# Editing a minibinder against a Microbacterium FCD domain protein

The target was an FCD domain protein from Microbacterium.

Target sequence: MEHGLVEVHRNGATRVAPLDFDQIRDAIALFGDSWIGSVRHAMPQIREDDVAYLVELTDDMSAAGQARDVLAYGVALRAIAIGFARLEGNALRESVIELLGPQIRRFTQRSGGAFDWTASERSTREIREAIVRRDAVQTRAALVILFDDVLPGVVDRTAARGR

Starting binder sequence: DDDEDEKKAKKAEELAKSDDPDDLEKAIDLLLYLASSGFADDDDKRSELYPLFRAIVKKYFKFADDGGNDKDELEELFKKLFKILEILFN

Computed backbone of the complex, before any changes:
């Protein structure tokens, strides 16, 4: 049940809504901002079990990237972001991440081959290494690259292809 | 009426730059109105609301993270932010 993805035609027929690239860019940016904020507050509380769990999720994200499985990649990405929000204990940030998920999923389903898997895999490795080190600064830096460069690049290439 | 709504959008942008929590509340109220009104029916006008909303959310979490603000007030403001989020992104 993904909000905003289905339009009701005037004769009752259902069709997939056109992509709004401005909305998508800002959804991606807001998702990243929320995750980055959670890292700042969650890392001081992080325990060995939390590190192991989050690292396992980055391994899932890496496996998805190796398979070029955009949906599995998005599932892992969201799970890690939720993990940080829950570790922080910030239900409001968790709610923001959960609501934005369907918009990002709708975009990724339509992005086709616009994904830069080399850049995405590099980001995944950097995030994983930073989590292993319990390094909040390094984790946020890796997320900034992912959400300000890698994913916006996918949006830009998708938008250019739809012209 | 289109002129009045455009003035509200400009006002909300100005309020979002302020470090005064009362100005944040006013910005949130203006944005909730605009997102719920005919202003948001126009694709170009609605697109102006996305970056404004992002700026307001960032300011909100800055206030929440810095502490010293009324927790009940912050909770009520976030309820309005979440409603705006639902309107703009769903």
């Amino acid at each position: 049940m993904e909000h905003g993805l289905v339009e009701v035609h005037r004769n009752g027929a259902t069709r997939v809504a056109p992509l709004d690239f401005d909305q998508i860019r800002d959804a991606i940016a807001l998702f990243g901002d929320s995750w980055i904020g959670s890292v700042r507050h969650a890392m001081p509380q992080i325990r060995e079990d939390d590190v192991a769990y989050l690292v396992e999720l980055t391994d899932d994200m890496s496996a998805a990237g190796q398979a070029r499985d955009v949906l599995a990649y998005g599932v892992a990405l969201r799970a890690i972001a939720i993990g940080f929000a829950r570790l922080e204990g910030n239900a409001l940030r968790e709610s923001v991440i959960e609501l934005l998920g369907p918009q990002i999923r709708r975009f990724t389903q339509r992005s086709g081959g616009a994904f830069d898997w080399t850049a995405s895999e590099r980001s995944t490795r950097e995030i994983r290494e930073a989590i292993v080190r319990r390094d909040a600064v390094q984790t946020r830096a890796a997320l900034v690259i992912l959400f300000d460069d890698v994913l916006p690049g996918v949006v830009d290439r998708t938008a250019a292809r739809g012209r | 009426d289109d002129d009045e709504d455009e003035k509200k959008a400009k006002k909300a942008e100005e309020l979002a730059k302020s470090d005064d929590p009362d100005d944040l509340e006013k910005a949130i109220d203006l944005l909730l109105y605009l997102a719920s009104s005919g202003f948001a029916d126009d694709d170009d006008k609605r697109s102006e609301l996305y970056p404004l909303f992002r700026a307001i959310v960032k300011k909100y979490f800055k206030f929440a993270d810095d502490g010293g603000n009324d927790k009940d007030e912050l909770e009520e403001l976030f309820k309005k932010l979440f409603k705006i989020l639902e309107i703009l992104f769903n």

Every structure and outcome described here came from a model's prediction, and none was measured in an experiment.

## Variant 1: F89M

Following F89M, the binder was predicted to bind more weakly than the starting design, which served as the reference. F89, near the end of the binder's helix 4, had rested against target Q23, A27 and L100, and its backbone had formed a hydrogen bond with target Q103. With methionine there, the model could not place the binder reliably, so no new contacts could be read. Methionine is also hydrophobic, but it is narrow and flexible, which suggests that this patch suited the broad, rigid face of a ring. F89 was kept.

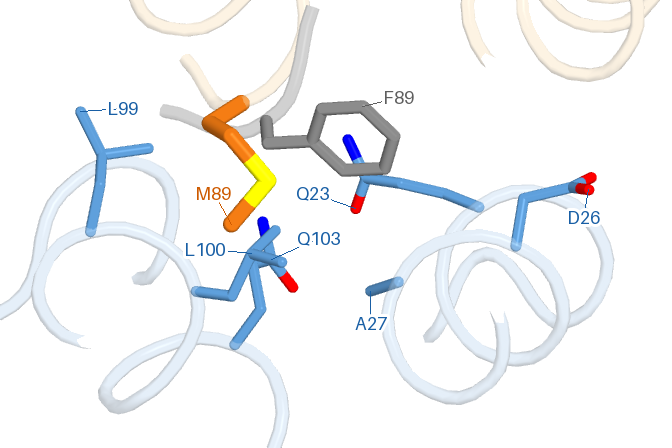
F89M, overlaid on the earlier design's pose near target Q23, A27, L100 and Q103, with the old side chain gray, the new one orange and target residues blue. Only one of the repeated predictions is pictured each time, with dashes for its possible hydrogen bonds; the text follows the consensus of the predictions, so the two can differ.

## Variant 2: Y50F

With Y50F in place, the binder was expected to underperform the reference. Y50, on helix 3, had lain against target D22, Q23 and D26 and made hydrogen bonds to target D20 and Q23. The variant had no dependable binding arrangement. Phenylalanine keeps the ring and drops only the hydroxyl, so a likely reading is that a purely nonpolar side chain was a poor partner for this polar, acidic patch. The edit was dropped.

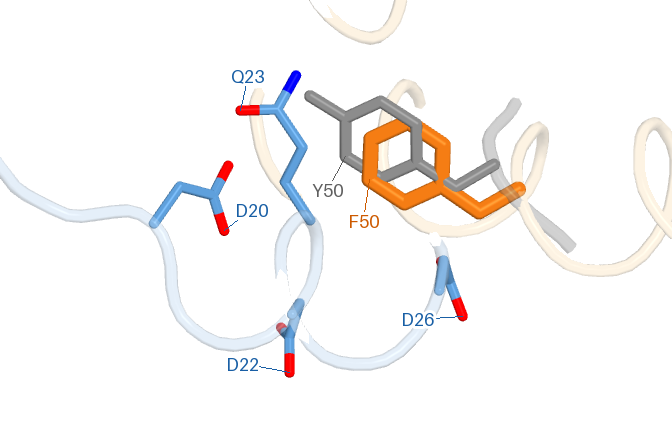
Y50F, shown with target D20, D22, Q23 and D26.

## Variant 3: Y50K

The prediction was that Y50K weakened binding. A positive charge might seem a natural match for target D20, D22 and D26, yet the model again failed to settle on a complex. Lysine has an amine at the tip of a flexible chain, and it may have been unable to replace both the flat packing surface of tyrosine and its hydrogen bonding. Charge alone was apparently not enough in this design, and the reference stayed as it was.

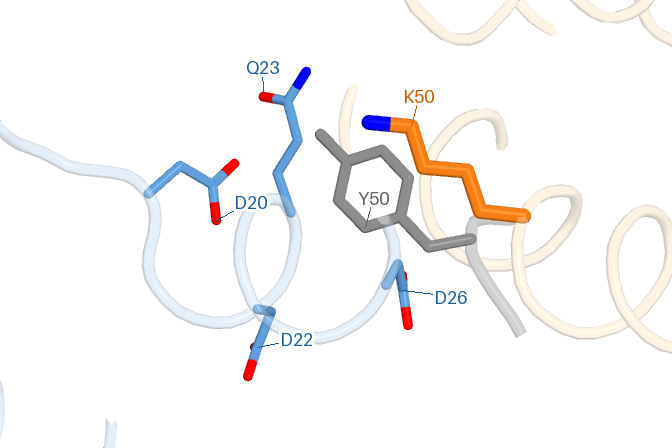
Y50K, shown with target D20, D22, Q23 and D26.

## Variant 4: E86D

The predicted outcome of E86D for engagement of the target was essentially no change. E86, on helix 4, had leaned on target L99, whereas the shorter aspartate only grazed it. A carboxylate has little to offer a leucine, so the original contact was probably incidental and cheap to give up. The edit was not carried forward.

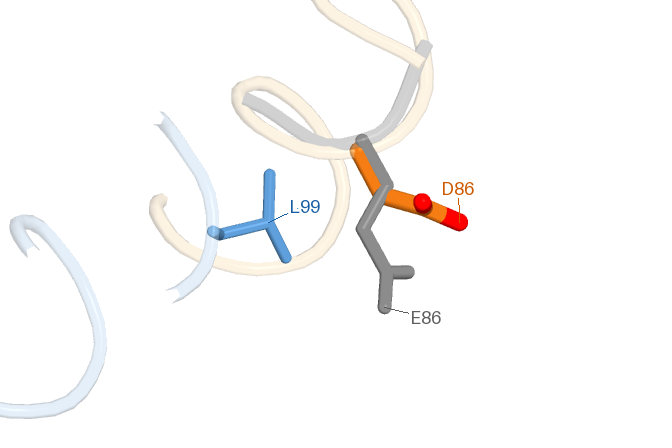
E86D, shown with target L99.

## Variant 5: R54E

For R54E, the computed consequence was that binding worsened. R54, on helix 3, had packed against target A29 and formed a salt bridge with target D33. The variant's position on the target was uncertain. Reversing the charge removed the partner for D33 and presumably put two acids close together, although a shorter side chain could also have cost the packing on A29. R54 was retained.

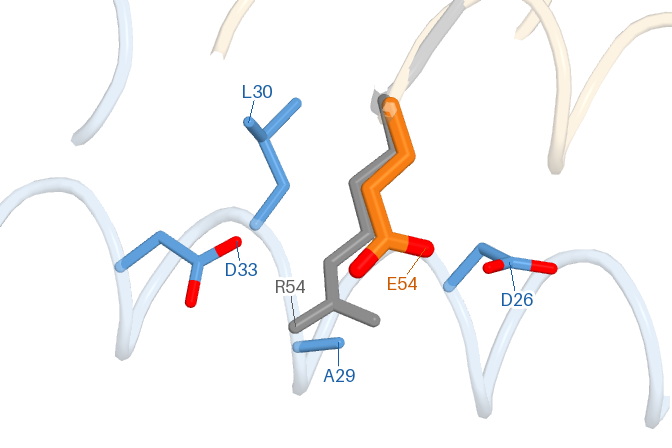
R54E, overlaid on the earlier design's pose near target D26, A29, L30 and D33.

## Variant 6: D65N

Following D65N, predicted binding was weaker. D65, on helix 3, had formed salt bridges with target R40 and R93, and had both touched and hydrogen-bonded to target H41. No trustworthy complex emerged for the variant. Asparagine is nearly the same size and shape as aspartate and can still make hydrogen bonds, so this comparison pointed to the negative charge as the feature that mattered beside the target's arginines. The edit was discarded.

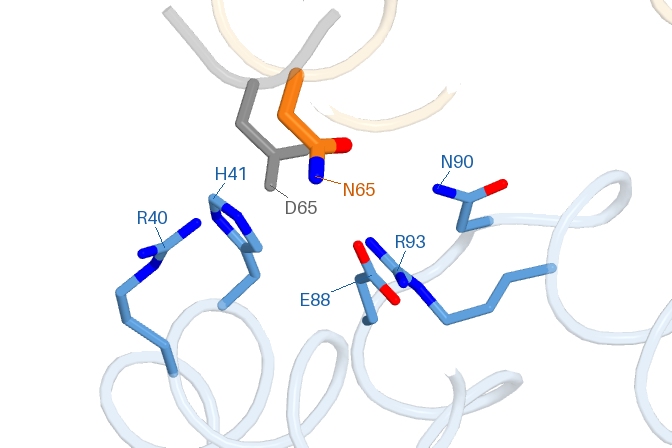
D65N, shown with target R40, H41, E88, N90 and R93.

## Variant 7: L85D

With L85D in place, the binder appeared in the model to fall short of the reference. L85, on helix 4, had nestled against target V96, L99 and L100, and the variant could not be placed with confidence. Burying a carboxylate against such a hydrophobic surface strips away its water without supplying a polar partner. That cost, together with the lost leucine packing, was a plausible explanation. L85 stayed.

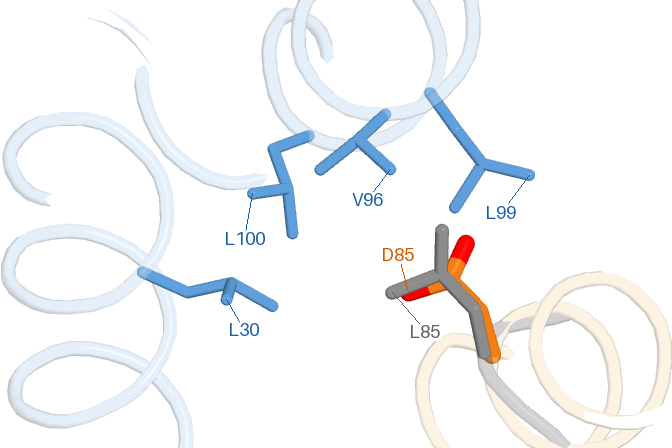
L85D, overlaid on the earlier design's pose near target L30, V96, L99 and L100.

## Variant 8: D43K

The model's expectation was that D43K strengthened binding. D43, on helix 3, had made no consistent contact with the target, and the new lysine only brushed target D20. So faint a contact explained little by itself. Electrostatics can act without close contact, however, and D43 belonged to a run of aspartates in the binder. Swapping one for a lysine may have eased repulsion from the acidic patch around target D20. This variant became the reference.

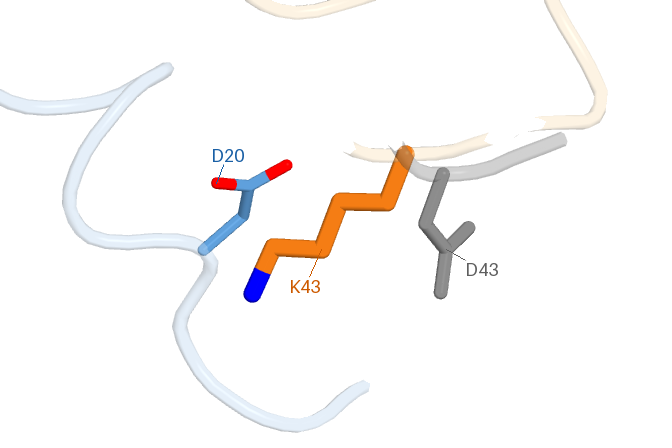
D43K, shown with target D20.

## Variant 9: Y50R

The predicted outcome of Y50R, added on top of D43K, was a large improvement. In this reference, Y50 had packed against target D22, Q23 and D26 without the hydrogen bonds seen at the start. R50 kept the packing on Q23 and D26 and made a hydrogen bond to Q23. Elsewhere, binder F89 gained contact with target L30, while binder R46 lost its salt bridge to target D20 and binder S47 lost its hydrogen bond and packing with target D22.

Arginine's guanidinium group is flat like a ring, donates hydrogen bonds and carries a positive charge. That combination could explain why it suited a patch where phenylalanine and lysine had not, although no salt bridge from R50 was seen. Those earlier variants also lacked D43K, so the comparison was imperfect. The design carrying D43K and Y50R became the reference.

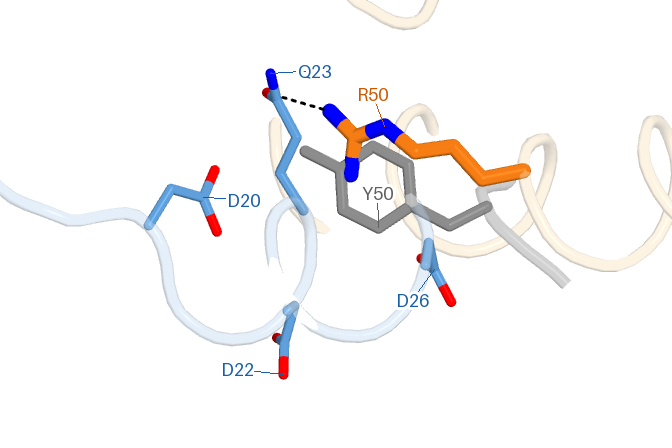
Y50R, shown with target D20, D22, Q23 and D26.

## Variant 10: Y60F

For Y60F, the computed result was poorer binding. Position 60, on helix 3, packed against target L92 whether it held tyrosine or phenylalanine, so the contacts did not explain the loss. The hydroxyl may have mattered to the binder's own structure or to its interaction with water, but that was conjecture. Y60 was kept.

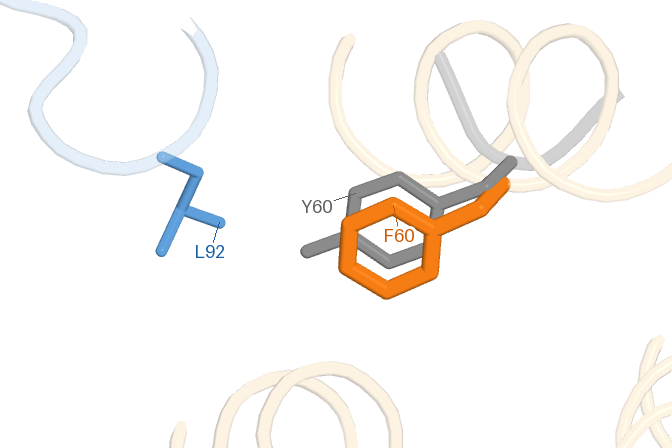
Y60F, shown with target L92.

## Variant 11: F78T

Following F78T, the binder was predicted to bind more strongly. F78, on helix 4, had pressed against target A91 and L92, while the much smaller threonine scarcely reached L92. Binder D65 also stopped packing against target H41. Since these were losses of contact, they did not account for the gain. One possibility was that the bulky ring had crowded this part of the interface and that its removal let the helix sit more comfortably. F78T joined D43K and Y50R in the reference.

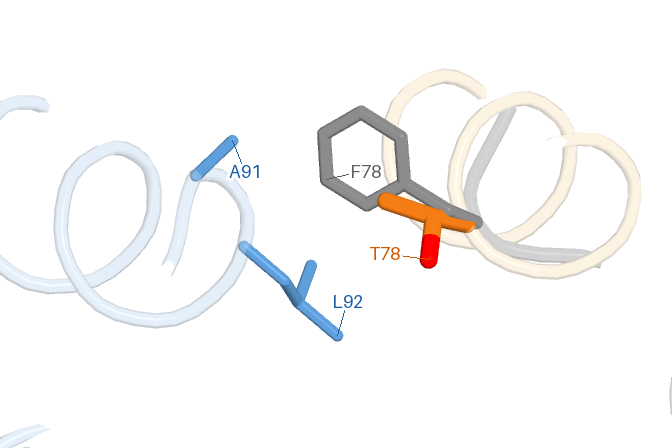
F78T, shown with target A91 and L92.

## Variant 12: L85I

With L85I in place, the binder was expected to underperform the reference by a wide margin. L85 had packed against target S95, V96 and L99, and isoleucine kept V96 and L99 but lost S95. Helix 3 contacts changed too: binder V57, K58 and D65 gained packing on target L30, D33 and H41, respectively, while binder F61 lost target N90.

Isoleucine is as large and about as hydrophobic as leucine, but it branches next to the backbone, which changes its shape and suits a helix less well. Taken with L85D, this suggested that the site needed leucine's shape as well as a nonpolar side chain. The edit was rejected.

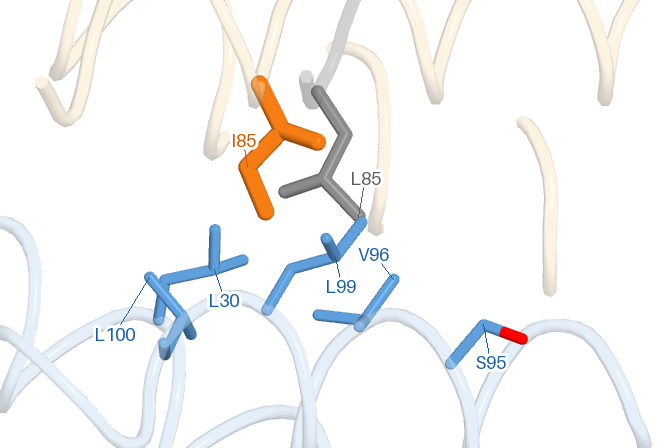
L85I, shown with target L30, S95, V96, L99 and L100.

## Variant 13: K26Q

The prediction was that K26Q left binding about the same. Binder position 26 lay on helix 2, and neither lysine nor glutamine made lasting contact with the target. Exchanging one polar, helix-friendly residue for another away from the interface would be expected to matter little. The reference was unchanged.

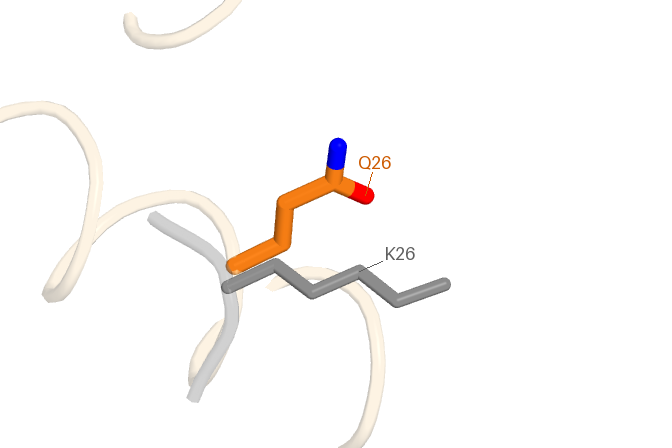
K26Q, with no target residue near enough to be drawn.

## Variant 14: D22K

The predicted outcome of D22K was no appreciable change. Binder D22, also on helix 2, had no regular contact with the target, and neither did the lysine. This was the same charge reversal as D43K, so the contrast suggested that added positive charge helped only when it lay near an acidic part of the target. The edit was not kept.

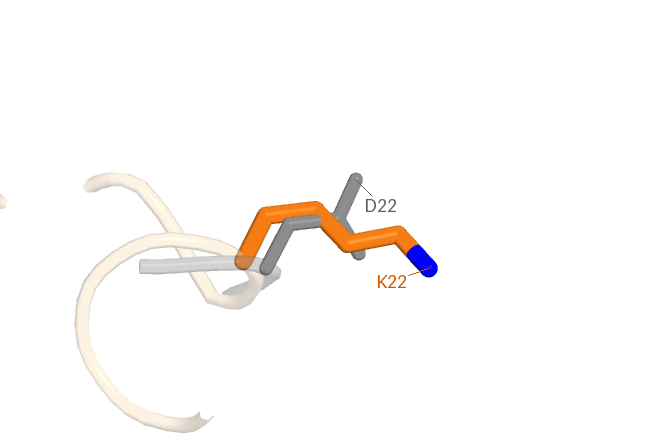
The binder edit D22K, with no target residue near enough to be drawn.

## Variant 15: F53L

For F53L, the computed consequence was that binding held roughly steady. F53, on helix 3, had packed against target L30, which the smaller leucine only skimmed. Meanwhile binder V57 gained contact with L30, binder T78 settled against target L92, and binder F89 picked up target Q23. These adjustments may have made up for the missing ring. With no clear gain, F53 was retained.

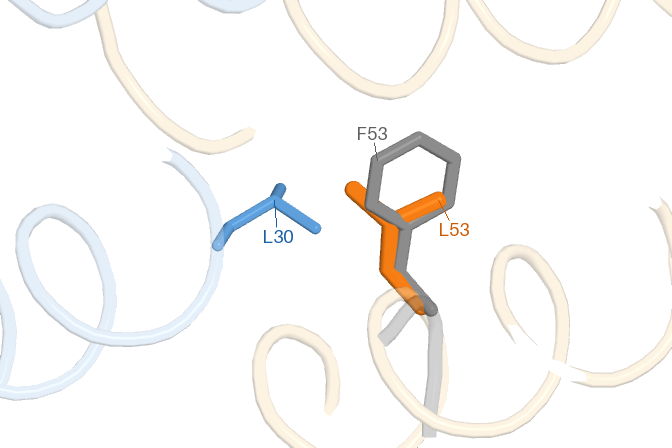
F53L, shown with target L30.

## The final design

The best design carried D43K, Y50R and F78T. It was predicted to bind far better than the starting design, and its interface was modelled with confidence.

Final binder sequence: DDDEDEKKAKKAEELAKSDDPDDLEKAIDLLLYLASSGFADDKDKRSELRPLFRAIVKKYFKFADDGGNDKDELEELTKKLFKILEILFN

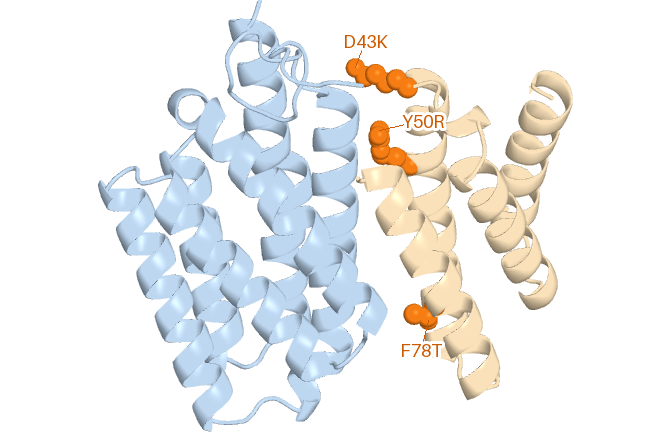
The whole final complex, with the target pale blue, the binder pale orange and the side chains that differ from the start as orange spheres.

## What this target wants from a binder

The predictions favored matching polar residues on binder helix 3 to the target's local charge. Arginine was preferred at position 50, against target Q23 and D26. R54 and K58 formed salt bridges with target D33, and D65 paired with target R40 and hydrogen-bonded to H41. Lysine was preferred to aspartate at position 43, near target D20.

On the hydrophobic surface, the predictions favored leucine at binder position 85, against target S95, V96 and L99, and phenylalanine at 89, against target D26, A27, L30 and L100, with its backbone bonded to Q103. Binder Y60, F61, L81 and F82 gathered around target L92, though of these only Y60 was varied. Nearby, a small threonine at 78 did better than phenylalanine. Position 53 accepted either phenylalanine or leucine beside target L30, and binder positions 22, 26 and 86 tolerated the edits tried.

The predictions argued against an acid at 54 or 85, a neutral amide at 65, and phenylalanine or lysine at 50. They also disfavored L85I, F89M and Y60F, edits that look conservative on paper but altered a side chain's shape or removed its hydroxyl.